# Designing an antibody against 7,8-dihydroneopterin aldolase

The target, 7,8-dihydroneopterin aldolase, whose residues carry no prefix: MTANDAIHVRGLRLWAHVGVLEQERRDGQWFSLDISLWTDLSSAAAADDLAGSMDYSLAIRSLQALAREIRCLTIEHFSDRVLDRLEQLYGAVPMRLTLSKCAAPVPGFDGVVAVERARHGAP

The starting antibody Fv, with heavy (H:) and light (L:) chains each numbered sequentially: VH: QVQLVQSGAEVKKTGSSVKVSCKASGYRSSVYYIHWVRQAPGQALEWMGHFRAHKNEAKYNDKFKGRVTLTVDRSMSTAYMELSSLRSEDTAMYYCKTWQVTYDYWGQGTMVTVSS VL: DIVMTQSPDSLAVSLGERATINCKSSQSLFDSDIGLQLLTWYQQKPGQPPKLLIYWASSRASGVPDRFSGSGSGTDFTLTISSLQAEDVAVYYCQNSYSSPYTFGQGTKVEIK

Computed backbone of the complex, before any changes:
Amino acid sequence: MTANDAIHVRGLRLWAHVGVLEQERRDGQWFSLDISLWTDLSSAAAADDLAGSMDYSLAIRSLQALAREIRCLTIEHFSDRVLDRLEQLYGAVPMRLTLSKCAAPVPGFDGVVAVERARHGAP
Amino acid sequence: QVQLVQSGAEVKKTGSSVKVSCKASGYRSSVYYIHWVRQAPGQALEWMGHFRAHKNEAKYNDKFKGRVTLTVDRSMSTAYMELSSLRSEDTAMYYCKTWQVTYDYWGQGTMVTVSS
Amino acid sequence: DIVMTQSPDSLAVSLGERATINCKSSQSLFDSDIGLQLLTWYQQKPGQPPKLLIYWASSRASGVPDRFSGSGSGTDFTLTISSLQAEDVAVYYCQNSYSSPYTFGQGTKVEIK
């Protein structure tokens, strides 16, 4: 099977103490994370294999744990730590994420601030 | 799926250097995170180091005392391992490998023979 | 450096019988951040590169028959072949996947009795 197969985790809500403002680091805020991992799914699909299910559950639980512990200034740094964790769990698979600050404390702004990151040749 | 194809066998004299190449091919081929492992004849596997291309960063087994240099040329989809100041005990099969979840891709190996 | 010690160094087992290989690490291989035992098992047949059998101490790699299983935690790990087949004659290695240098055990040669 080709590397065009992917697992997507979308809308993972994370409460984290990340931001350049002291109140953000003190109080925390909601982030939303979308991740994509490009991997051959044919083996799991053919075997009705629980391993595929456990793989994305592992990412979800591990990233929730990361979010609880991380303290840093920038969403860029937070996103890099997310990518490092995914690499630790899954190795050199092509991966992409979008990490969004759900309620950025910017006066007059009601949109979303996000970073998009990619590793290992993700499309 | 990824295929790693290594350069051919080398015969070298003590004190010289060898540079082994590892070319990734196949759809969505990967040289982005490559480990190098060697095996002397009849001996155990030995981890030499890895290169993480997205960080442009190598990490080495200190056993080799700075004799190993790992690099990647992304444009050629090729990883390189250079071992300098060769000794007879460096005679070994040298492998490149990468890991992607349930799959582990290994090169076919490059035999390096070091003689005086 | 984490030292990986396998036992036995060689093992002769009759076809269809159970083979058991032990691996002990000098430090715990448990990563509490991800909740996994970072121990890897490889199979190597003569003239071939190693082949991944088991990752995270107990998860079978793709294409590995279910007669191969891994178990253990912390510093003590086991690879079991529940019913040895002729094609299972090989050298088996455990590897520390927890921290660099990612050291290997010395290997266990499995043969048919």
């Amino acid at each position: 099977m080709t590397a065009n197969d992917a697992i997507h985790v979308r809308g993972l809500r994370l409460w984290a103490h990340v931001g350049v403002l002291e109140q953000e680091r003190r109080d925390g805020q909601w982030f939303s994370l979308d991740i994509s991992l490009w991997t051959d799914l044919s083996s799991a699909a053919a075997a009705d294999d629980l391993a595929g299910s456990m793989d994305y559950s592992l990412a979800i639980r591990s990233l929730q744990a990361l979010a609880r512990e991380i303290r840093c200034l920038t969403i860029e740094h937070f996103s890099d730590r997310v990518l490092d964790r995914l690499e630790q769990l899954y190795g050199a698979v092509p991966m992409r994420l979008t990490l969004s600050k759900c309620a950025a404390p910017v006066p007059g702004f009601d949109g979303v601030v996000a970073v998009e990151r990619a590793r290992h040749g993700a499309p | 799926q990824v295929q790693l194809v290594q350069s051919g066998a080398e015969v070298k004299k003590t004190g010289s250097s060898v540079k082994v190449s590892c070319k990734a091919s196949g759809y969505r081929s990967s040289v982005y995170y490559i480990h190098w492992v060697r095996q002397a004849p009849g001996q155990a596997l030995e981890w030499m180091g890895h290169f993480r291309a997205h960080k442009n960063e190598a990490k080495y087994n200190d056993k080799f005392k700075g004799r190993v240099t790992l690099t990647v040329d992304r444009s050629m989809s090729t990883a390189y391992m250079e071992l300098s100041s060769l000794r007879s005990e460096d005679t070994a099969m040298y492998y490149c490998k990468t890991w992607q979840v349930t799959y582990d891709y290994w090169g076919q190996g490059t035999m390096v023979t070091v003689s005086s | 450096d984490i030292v990986m010690t396998q036992s036995p160094d060689s093992l002769a087992v009759s076809l269809g019988e159970r083979a058991t290989i032990n691996c002990k690490s000098s430090q715990s291989l448990f990563d509490s951040d991800i909740g996994l035992q970072l121990l890897t098992w490889y199979q190597q047949k003569p003239g071939q590169p190693p082949k991944l059998l088991i990752y995270w101490a107990s998860s079978r790699a793709s294409g590995v028959p279910d007669r191969f299983s891994g178990s253990g935690s912390g510093t003590d790990f086991t690879l079991t072949i529940s019913s040895l087949q002729a094609e299972d004659v090989a050298v088996y290695y455990c590897q520390n996947s927890y921290s660099s240098p990612y050291t290997f055990g010395q290997g266990t040669k499995v043969e048919i009795k």

All structures and binding effects here are computed predictions, not laboratory measurements.

## The CDR-H1 and CDR-L1 loops

Q: What does H:Tyr27Trp + H:Tyr33Trp + L:Leu38Tyr do? H:Tyr27 touches Ala3 and hydrogen-bonds to Asn4, H:Tyr33 rests on Glu87, and L:Leu38 has no consistent contact.

A: The variant is predicted to bind worse, and its placement is uncertain. Every edit adds bulk, so crowding is a plausible cause.

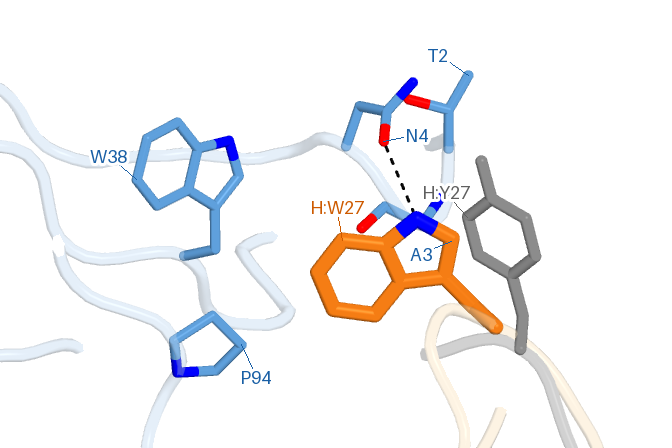
H:Tyr27Trp near Ala3, Asn4 and Trp38, with the old side chain gray, the new one orange and target residues blue. Only one of the repeated predictions is pictured each time, with dashes for its possible hydrogen bonds; the discussion ignores those that don't recur across predictions.

Q: What about H:Tyr33Leu + L:Ile34Val, where the isoleucine lies against Gln88 and Leu89?

A: Predicted binding is essentially unchanged. H:Leu33 touches Ala92 instead of Glu87, L:Val34 keeps only Leu89, and H:Tyr27 loses its bond to Asn4. Position H:33 apparently does not need a ring.

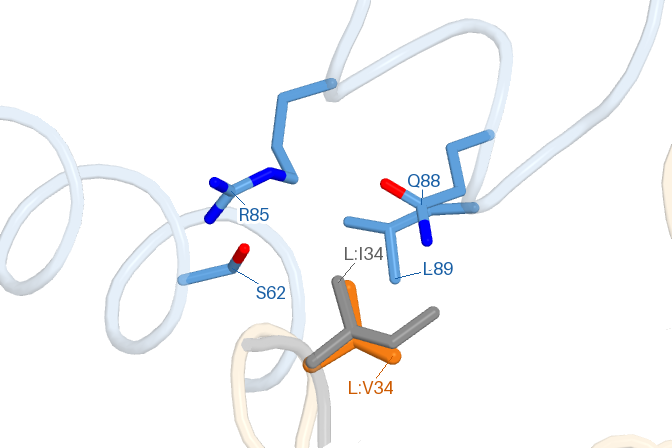
L:Ile34Val beside Gln88 and Leu89.

Q: How does H:Tyr33Met + H:Tyr103Gly + L:Ile34Leu fare? It revisits those positions and removes a CDR-H3 tyrosine that hydrogen-bonds to Asp40.

A: Predicted binding stays about level. H:Met33 keeps Glu87, L:Leu34 touches Arg85 and Leu89, and H:Gly103 loses Asp40. Elsewhere, H:Tyr27 switches its bond to the Ala3 backbone and L:Asp31 releases Gln88. The lost contacts seem dispensable.

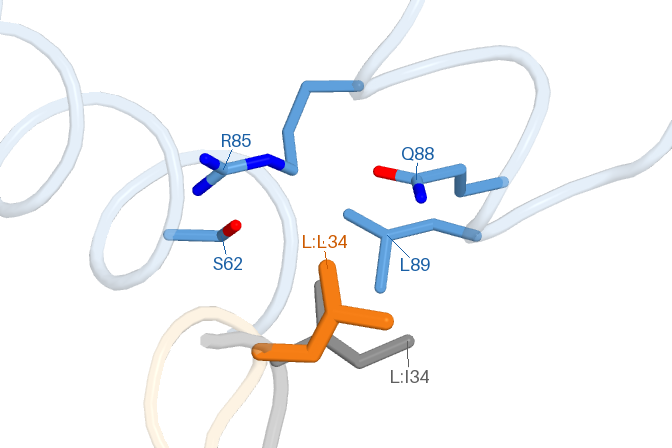
L:Ile34Leu among Arg85, Gln88 and Leu89.

## CDR-H2 and the acidic helix

Q: What follows from H:Arg52Lys + H:His54Arg + H:Tyr103His? H:Arg52 forms salt bridges with Asp84 and Glu87, H:His54 hydrogen-bonds to Glu87 and Arg119, and H:Tyr103 holds Asp40.

A: Predicted binding is sharply reduced, with no reliable pose. Lysine keeps the charge but lacks arginine's broad hydrogen-bonding head, and H:Arg54 may be repelled by Arg119. Either could contribute.

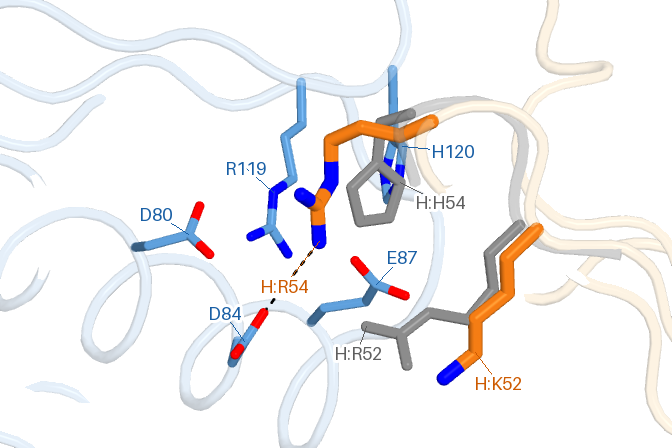
H:Arg52Lys + H:His54Arg near Asp84, Glu87 and Arg119.

Q: And H:Tyr33Gly + H:Arg52Gly, which removes side chains that both contact Glu87?

A: This is expected to hurt badly, and the model finds no convincing placement. Since H:33 accepts other replacements, the lost salt bridges are the likelier cause, though glycines could also loosen the loops.

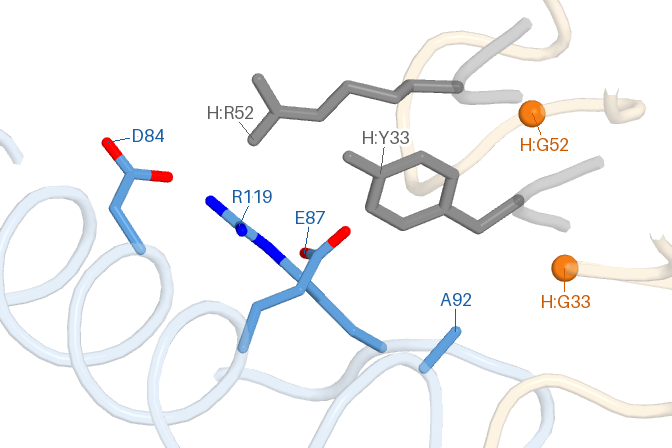
H:Tyr33Gly + H:Arg52Gly near Asp84, Glu87 and Ala92.

Q: What happens with H:Lys55Arg + H:Val101Leu + H:Tyr103His? H:Lys55 pairs with Asp80 and Asp84, H:Val101 meets Tyr90 through packing and a backbone hydrogen bond, and H:Tyr103 binds Asp40.

A: The variant is predicted to bind about as well. H:Arg55 preserves the salt bridges, suggesting either positive residue serves. H:Leu101 keeps Tyr90 and reaches Met54, while H:His103 loses Asp40.

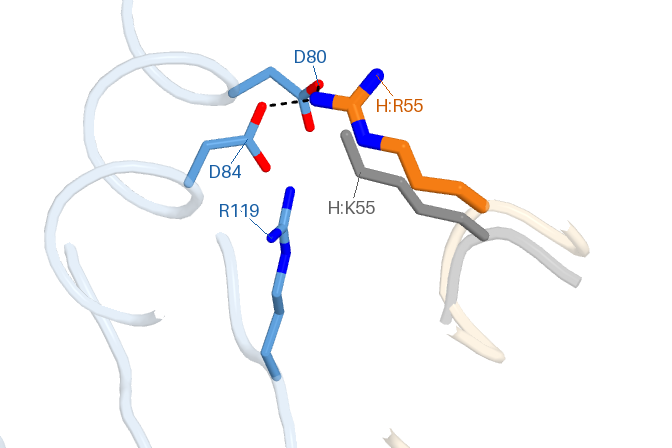
H:Lys55Arg with Asp80, Asp84 and Arg119.

## CDR-H3 and the light-chain contacts

Q: How about H:Ser30Tyr + H:Val101Ile + L:Asp33Ser? Besides the valine on Tyr90, this changes a serine that grazes Ala92 and an aspartate that brushes Ser62 and Arg85.

A: Predicted binding is reduced, and the pose is unresolved. A tyrosine may not fit at H:30, or L:Asp33 may offer useful attraction to Arg85, but the contacts cannot settle it.

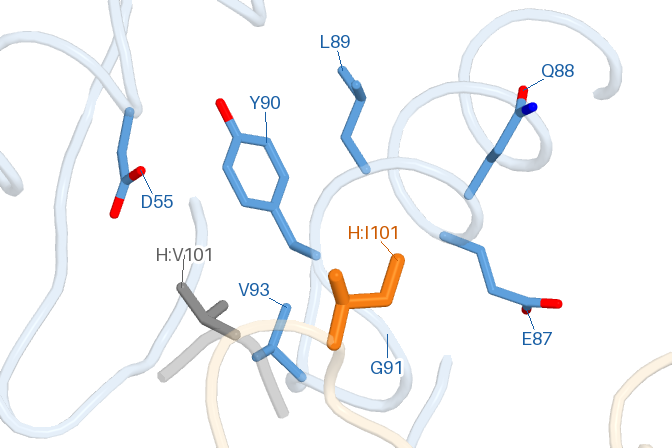
H:Val101Ile near Leu89, Tyr90 and Gly91, laid onto the earlier design's pose.

Q: What comes of H:Tyr103Ile + L:Ser62Asp, whose original residues hydrogen-bond to Asp40 and Ser43, respectively?

A: Little changes in predicted binding. L:Asp62 maintains the Ser43 bond, as a hydrogen-bond acceptor can, while H:Ile103 lets go of Asp40. That contact again looks optional.

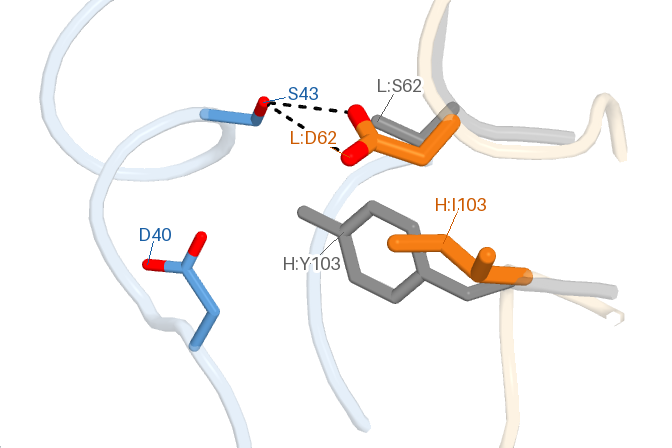
H:Tyr103Ile + L:Ser62Asp near Asp40 and Ser43.

Q: What is the effect of H:Thr98Asn + H:Trp99Phe? The threonine only skims Ala92, while the tryptophan covers Leu89, Tyr90 and Gly91 and bonds backbone-to-backbone with Ala92.

A: Predicted binding holds steady. H:Asn98 still skims Ala92, and H:Phe99 keeps Gly91 and the backbone bond. Its packing on Leu89 and Tyr90 goes, as does that of H:Gln100 on Val93. Backbone pairing may matter more than ring size.

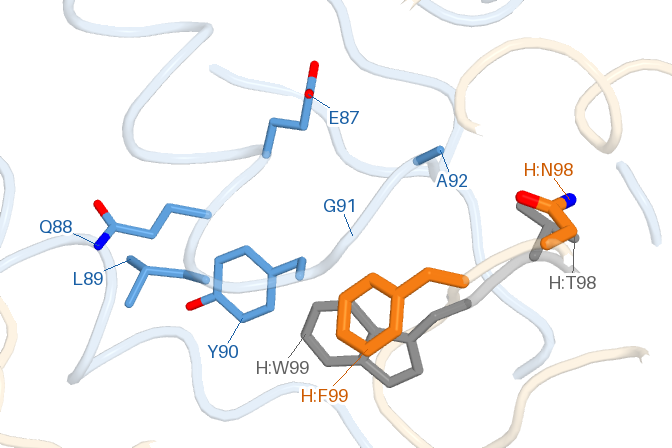
H:Thr98Asn + H:Trp99Phe along Leu89, Tyr90, Gly91 and Ala92.

Q: What does H:Tyr27Phe + L:Ile34Asn + L:Leu36Tyr do? The tyrosine contacts Ala3 and Asn4, the isoleucine Gln88 and Leu89, and the leucine Leu58.

A: The variant is predicted to bind far worse and has no dependable pose. The Asn4 bond has vanished harmlessly before, so suspicion falls on the light chain: a polar amide and a bulky ring may suit the target's leucines poorly.

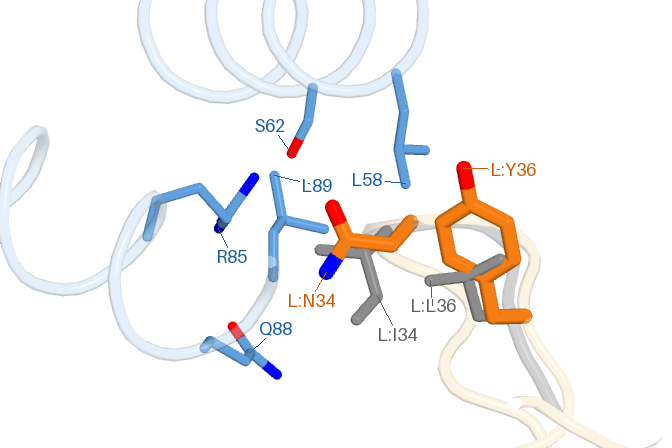
L:Ile34Asn + L:Leu36Tyr near Leu58, Gln88 and Leu89, laid onto the earlier design's pose.

## The target's termini and the surface around Tyr90

Q: How does H:Arg28Lys + H:Ser30Glu + L:Leu38Thr compare? H:Arg28 touches Ala3 and Pro123 and hydrogen-bonds to Asn4, while the others make little or no contact.

A: Predicted binding is about the same. H:Lys28 bonds to the Gly121 backbone, and neither H:Glu30 nor L:Thr38 engages the target. L:Asp33 gains a backbone bond to Ser62 as H:Tyr27 loses its Asn4 bond. The trades may simply balance.

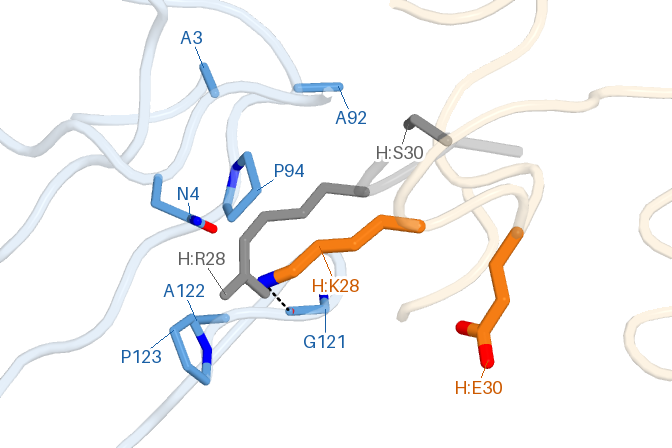
H:Arg28Lys + H:Ser30Glu near Asn4, Gly121 and Pro123.

Q: What about H:Arg28Gln + H:Tyr33Leu + H:Val101Leu, replacing the residues on the target's termini, Glu87 and Tyr90, respectively?

A: This is expected to help, and it becomes the best design so far. H:Gln28 lies against Trp38, H:Leu33 touches Gly91, and H:Leu101 adds Thr39 and Met54 while keeping Tyr90. H:His54 loses its Glu87 bond. Broader packing may explain the gain, but both leucines appeared earlier in neutral variants, so no single edit earns the credit.

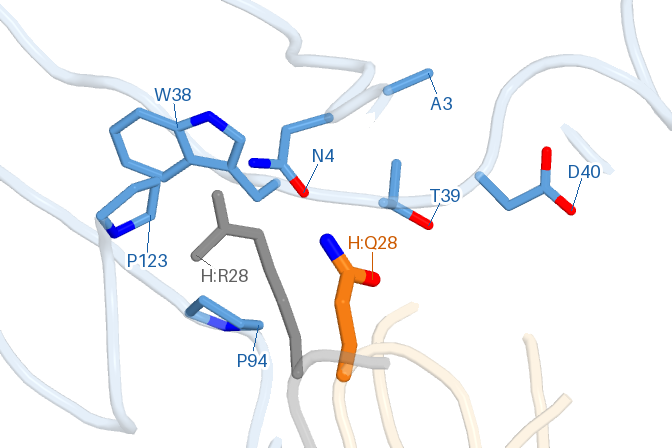
H:Arg28Gln near Asn4, Trp38 and Pro94.

Q: Building on that design, what does H:Gln28Arg + H:Tyr32Asp + H:Leu101Tyr do? The glutamine sits on Trp38, the tyrosine on His120 and Gly121, and the leucine on Thr39, Met54 and Tyr90.

A: Predicted binding is improved, and these edits carry forward. H:Asp32 hydrogen-bonds to the side chain and backbone of His120. H:Tyr101 keeps Met54 and Tyr90 and adds bonds to the Ser53 and Asp55 backbones. The restored H:Arg28 bonds to Asn4 and the Gly121 backbone and touches Pro94 and Pro123, while H:His54 regains its Glu87 bond. Adding polar partners while retaining packing probably helps, and the gain shows that glutamine is not required at H:28.

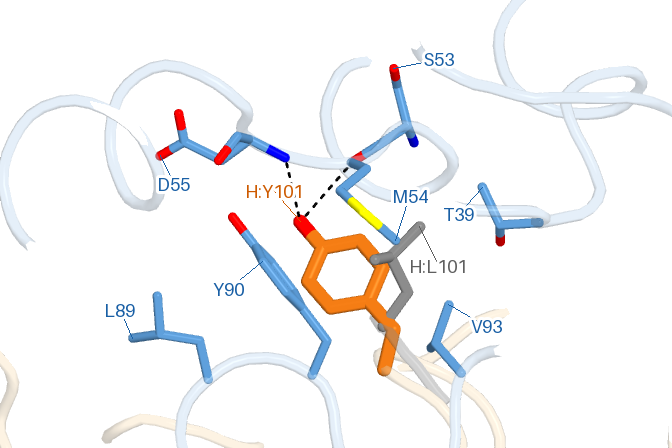
H:Leu101Tyr among Ser53, Met54, Asp55 and Tyr90.

Q: What follows from adding H:Tyr27Thr + L:Leu36Pro? The tyrosine touches Ala3 and bonds to Asn4, and the leucine rests on Leu58.

A: The variant is predicted to bind better and becomes the best design so far. H:Thr27 keeps only Ala3, and L:Pro36 takes over Leu89 from L:Ile34. H:Leu33 leaves Gly91, H:Ser30 meets His120, H:Tyr103 bonds to the Asp40 backbone, and the L:Asp33 backbone bonds to Ser62. Smaller side chains, or proline's stiffness, may let the loops settle more favorably.

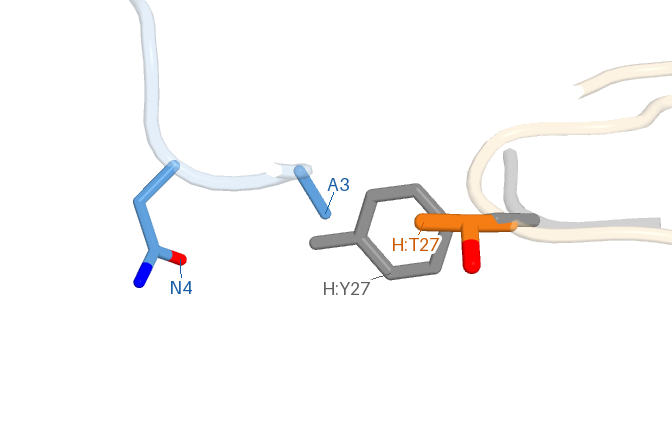
H:Tyr27Thr beside Ala3 and Asn4.

Q: How does H:Thr27Met + H:Arg52Asn + L:Tyr55Asn fare? The threonine touches Ala3, the arginine pairs with Asp84 and Glu87, and the framework tyrosine hydrogen-bonds to Asp55.

A: This is expected to hurt, so the edits are dropped. H:Met27 keeps Ala3, but H:Asn52 manages only a hydrogen bond to Glu87, and L:Asn55 loses Asp55. H:Lys55 gives up Asp80 and nears the like-charged Arg81, while H:Ser30 and H:His54 slip off His120. Weaker charge pairing probably outweighs the contacts H:Tyr101 gains with Met54 and the Asp55 backbone.

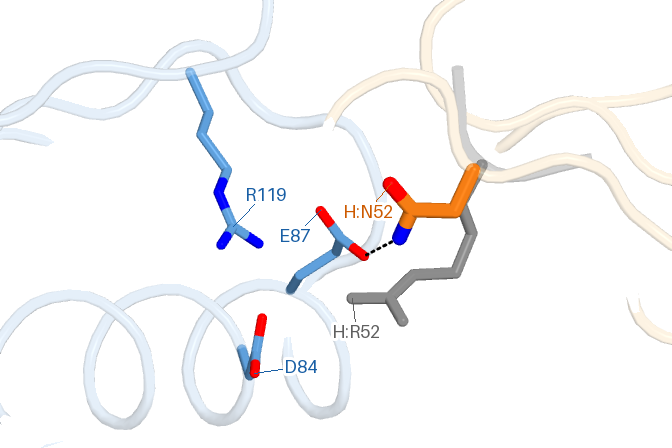
H:Arg52Asn near Asp84, Glu87 and Arg119.

## The interface as a whole

The best design overall carries H:Tyr27Thr + H:Tyr32Asp + H:Tyr33Leu + H:Val101Tyr + L:Leu36Pro. It is predicted to bind far better than the start, with a confidently modelled interface.

Its sequence: VH: QVQLVQSGAEVKKTGSSVKVSCKASGTRSSVDLIHWVRQAPGQALEWMGHFRAHKNEAKYNDKFKGRVTLTVDRSMSTAYMELSSLRSEDTAMYYCKTWQYTYDYWGQGTMVTVSS VL: DIVMTQSPDSLAVSLGERATINCKSSQSLFDSDIGPQLLTWYQQKPGQPPKLLIYWASSRASGVPDRFSGSGSGTDFTLTISSLQAEDVAVYYCQNSYSSPYTFGQGTKVEIK

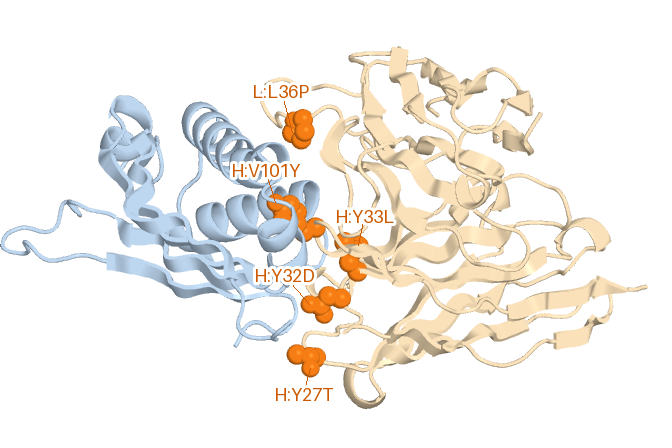
The final complex, with the target pale blue, the binder pale orange and side chains that differ from the start as orange spheres.

The predictions favor positive charge facing Asp80, Asp84 and Glu87: arginine at H:52, and lysine or arginine at H:55. Every variant replacing H:Arg52 is predicted to bind worse, although each includes other edits. Beside Arg119, they favor keeping H:His54.

They also favor CDR-H3 backbone pairing with Tyr90 and Ala92, an aromatic at H:99, and a tyrosine at H:101 that packs on Tyr90 and reaches Asp55. L:Tyr55 bonds to Asp55 too, and L:Trp56 covers Leu58, Leu89 and Tyr90. The best combination adds H:Asp32 for His120, H:Arg28 across the termini, a small H:Thr27, and compact nonpolar residues at H:33, L:34 and L:36. Position H:103 is permissive.

The changes to avoid, judging from combined edits, are losing H:Arg52, adding positive charge near Arg119, making L:34 polar, and putting larger rings at H:27, H:30, H:33, L:36 or L:38.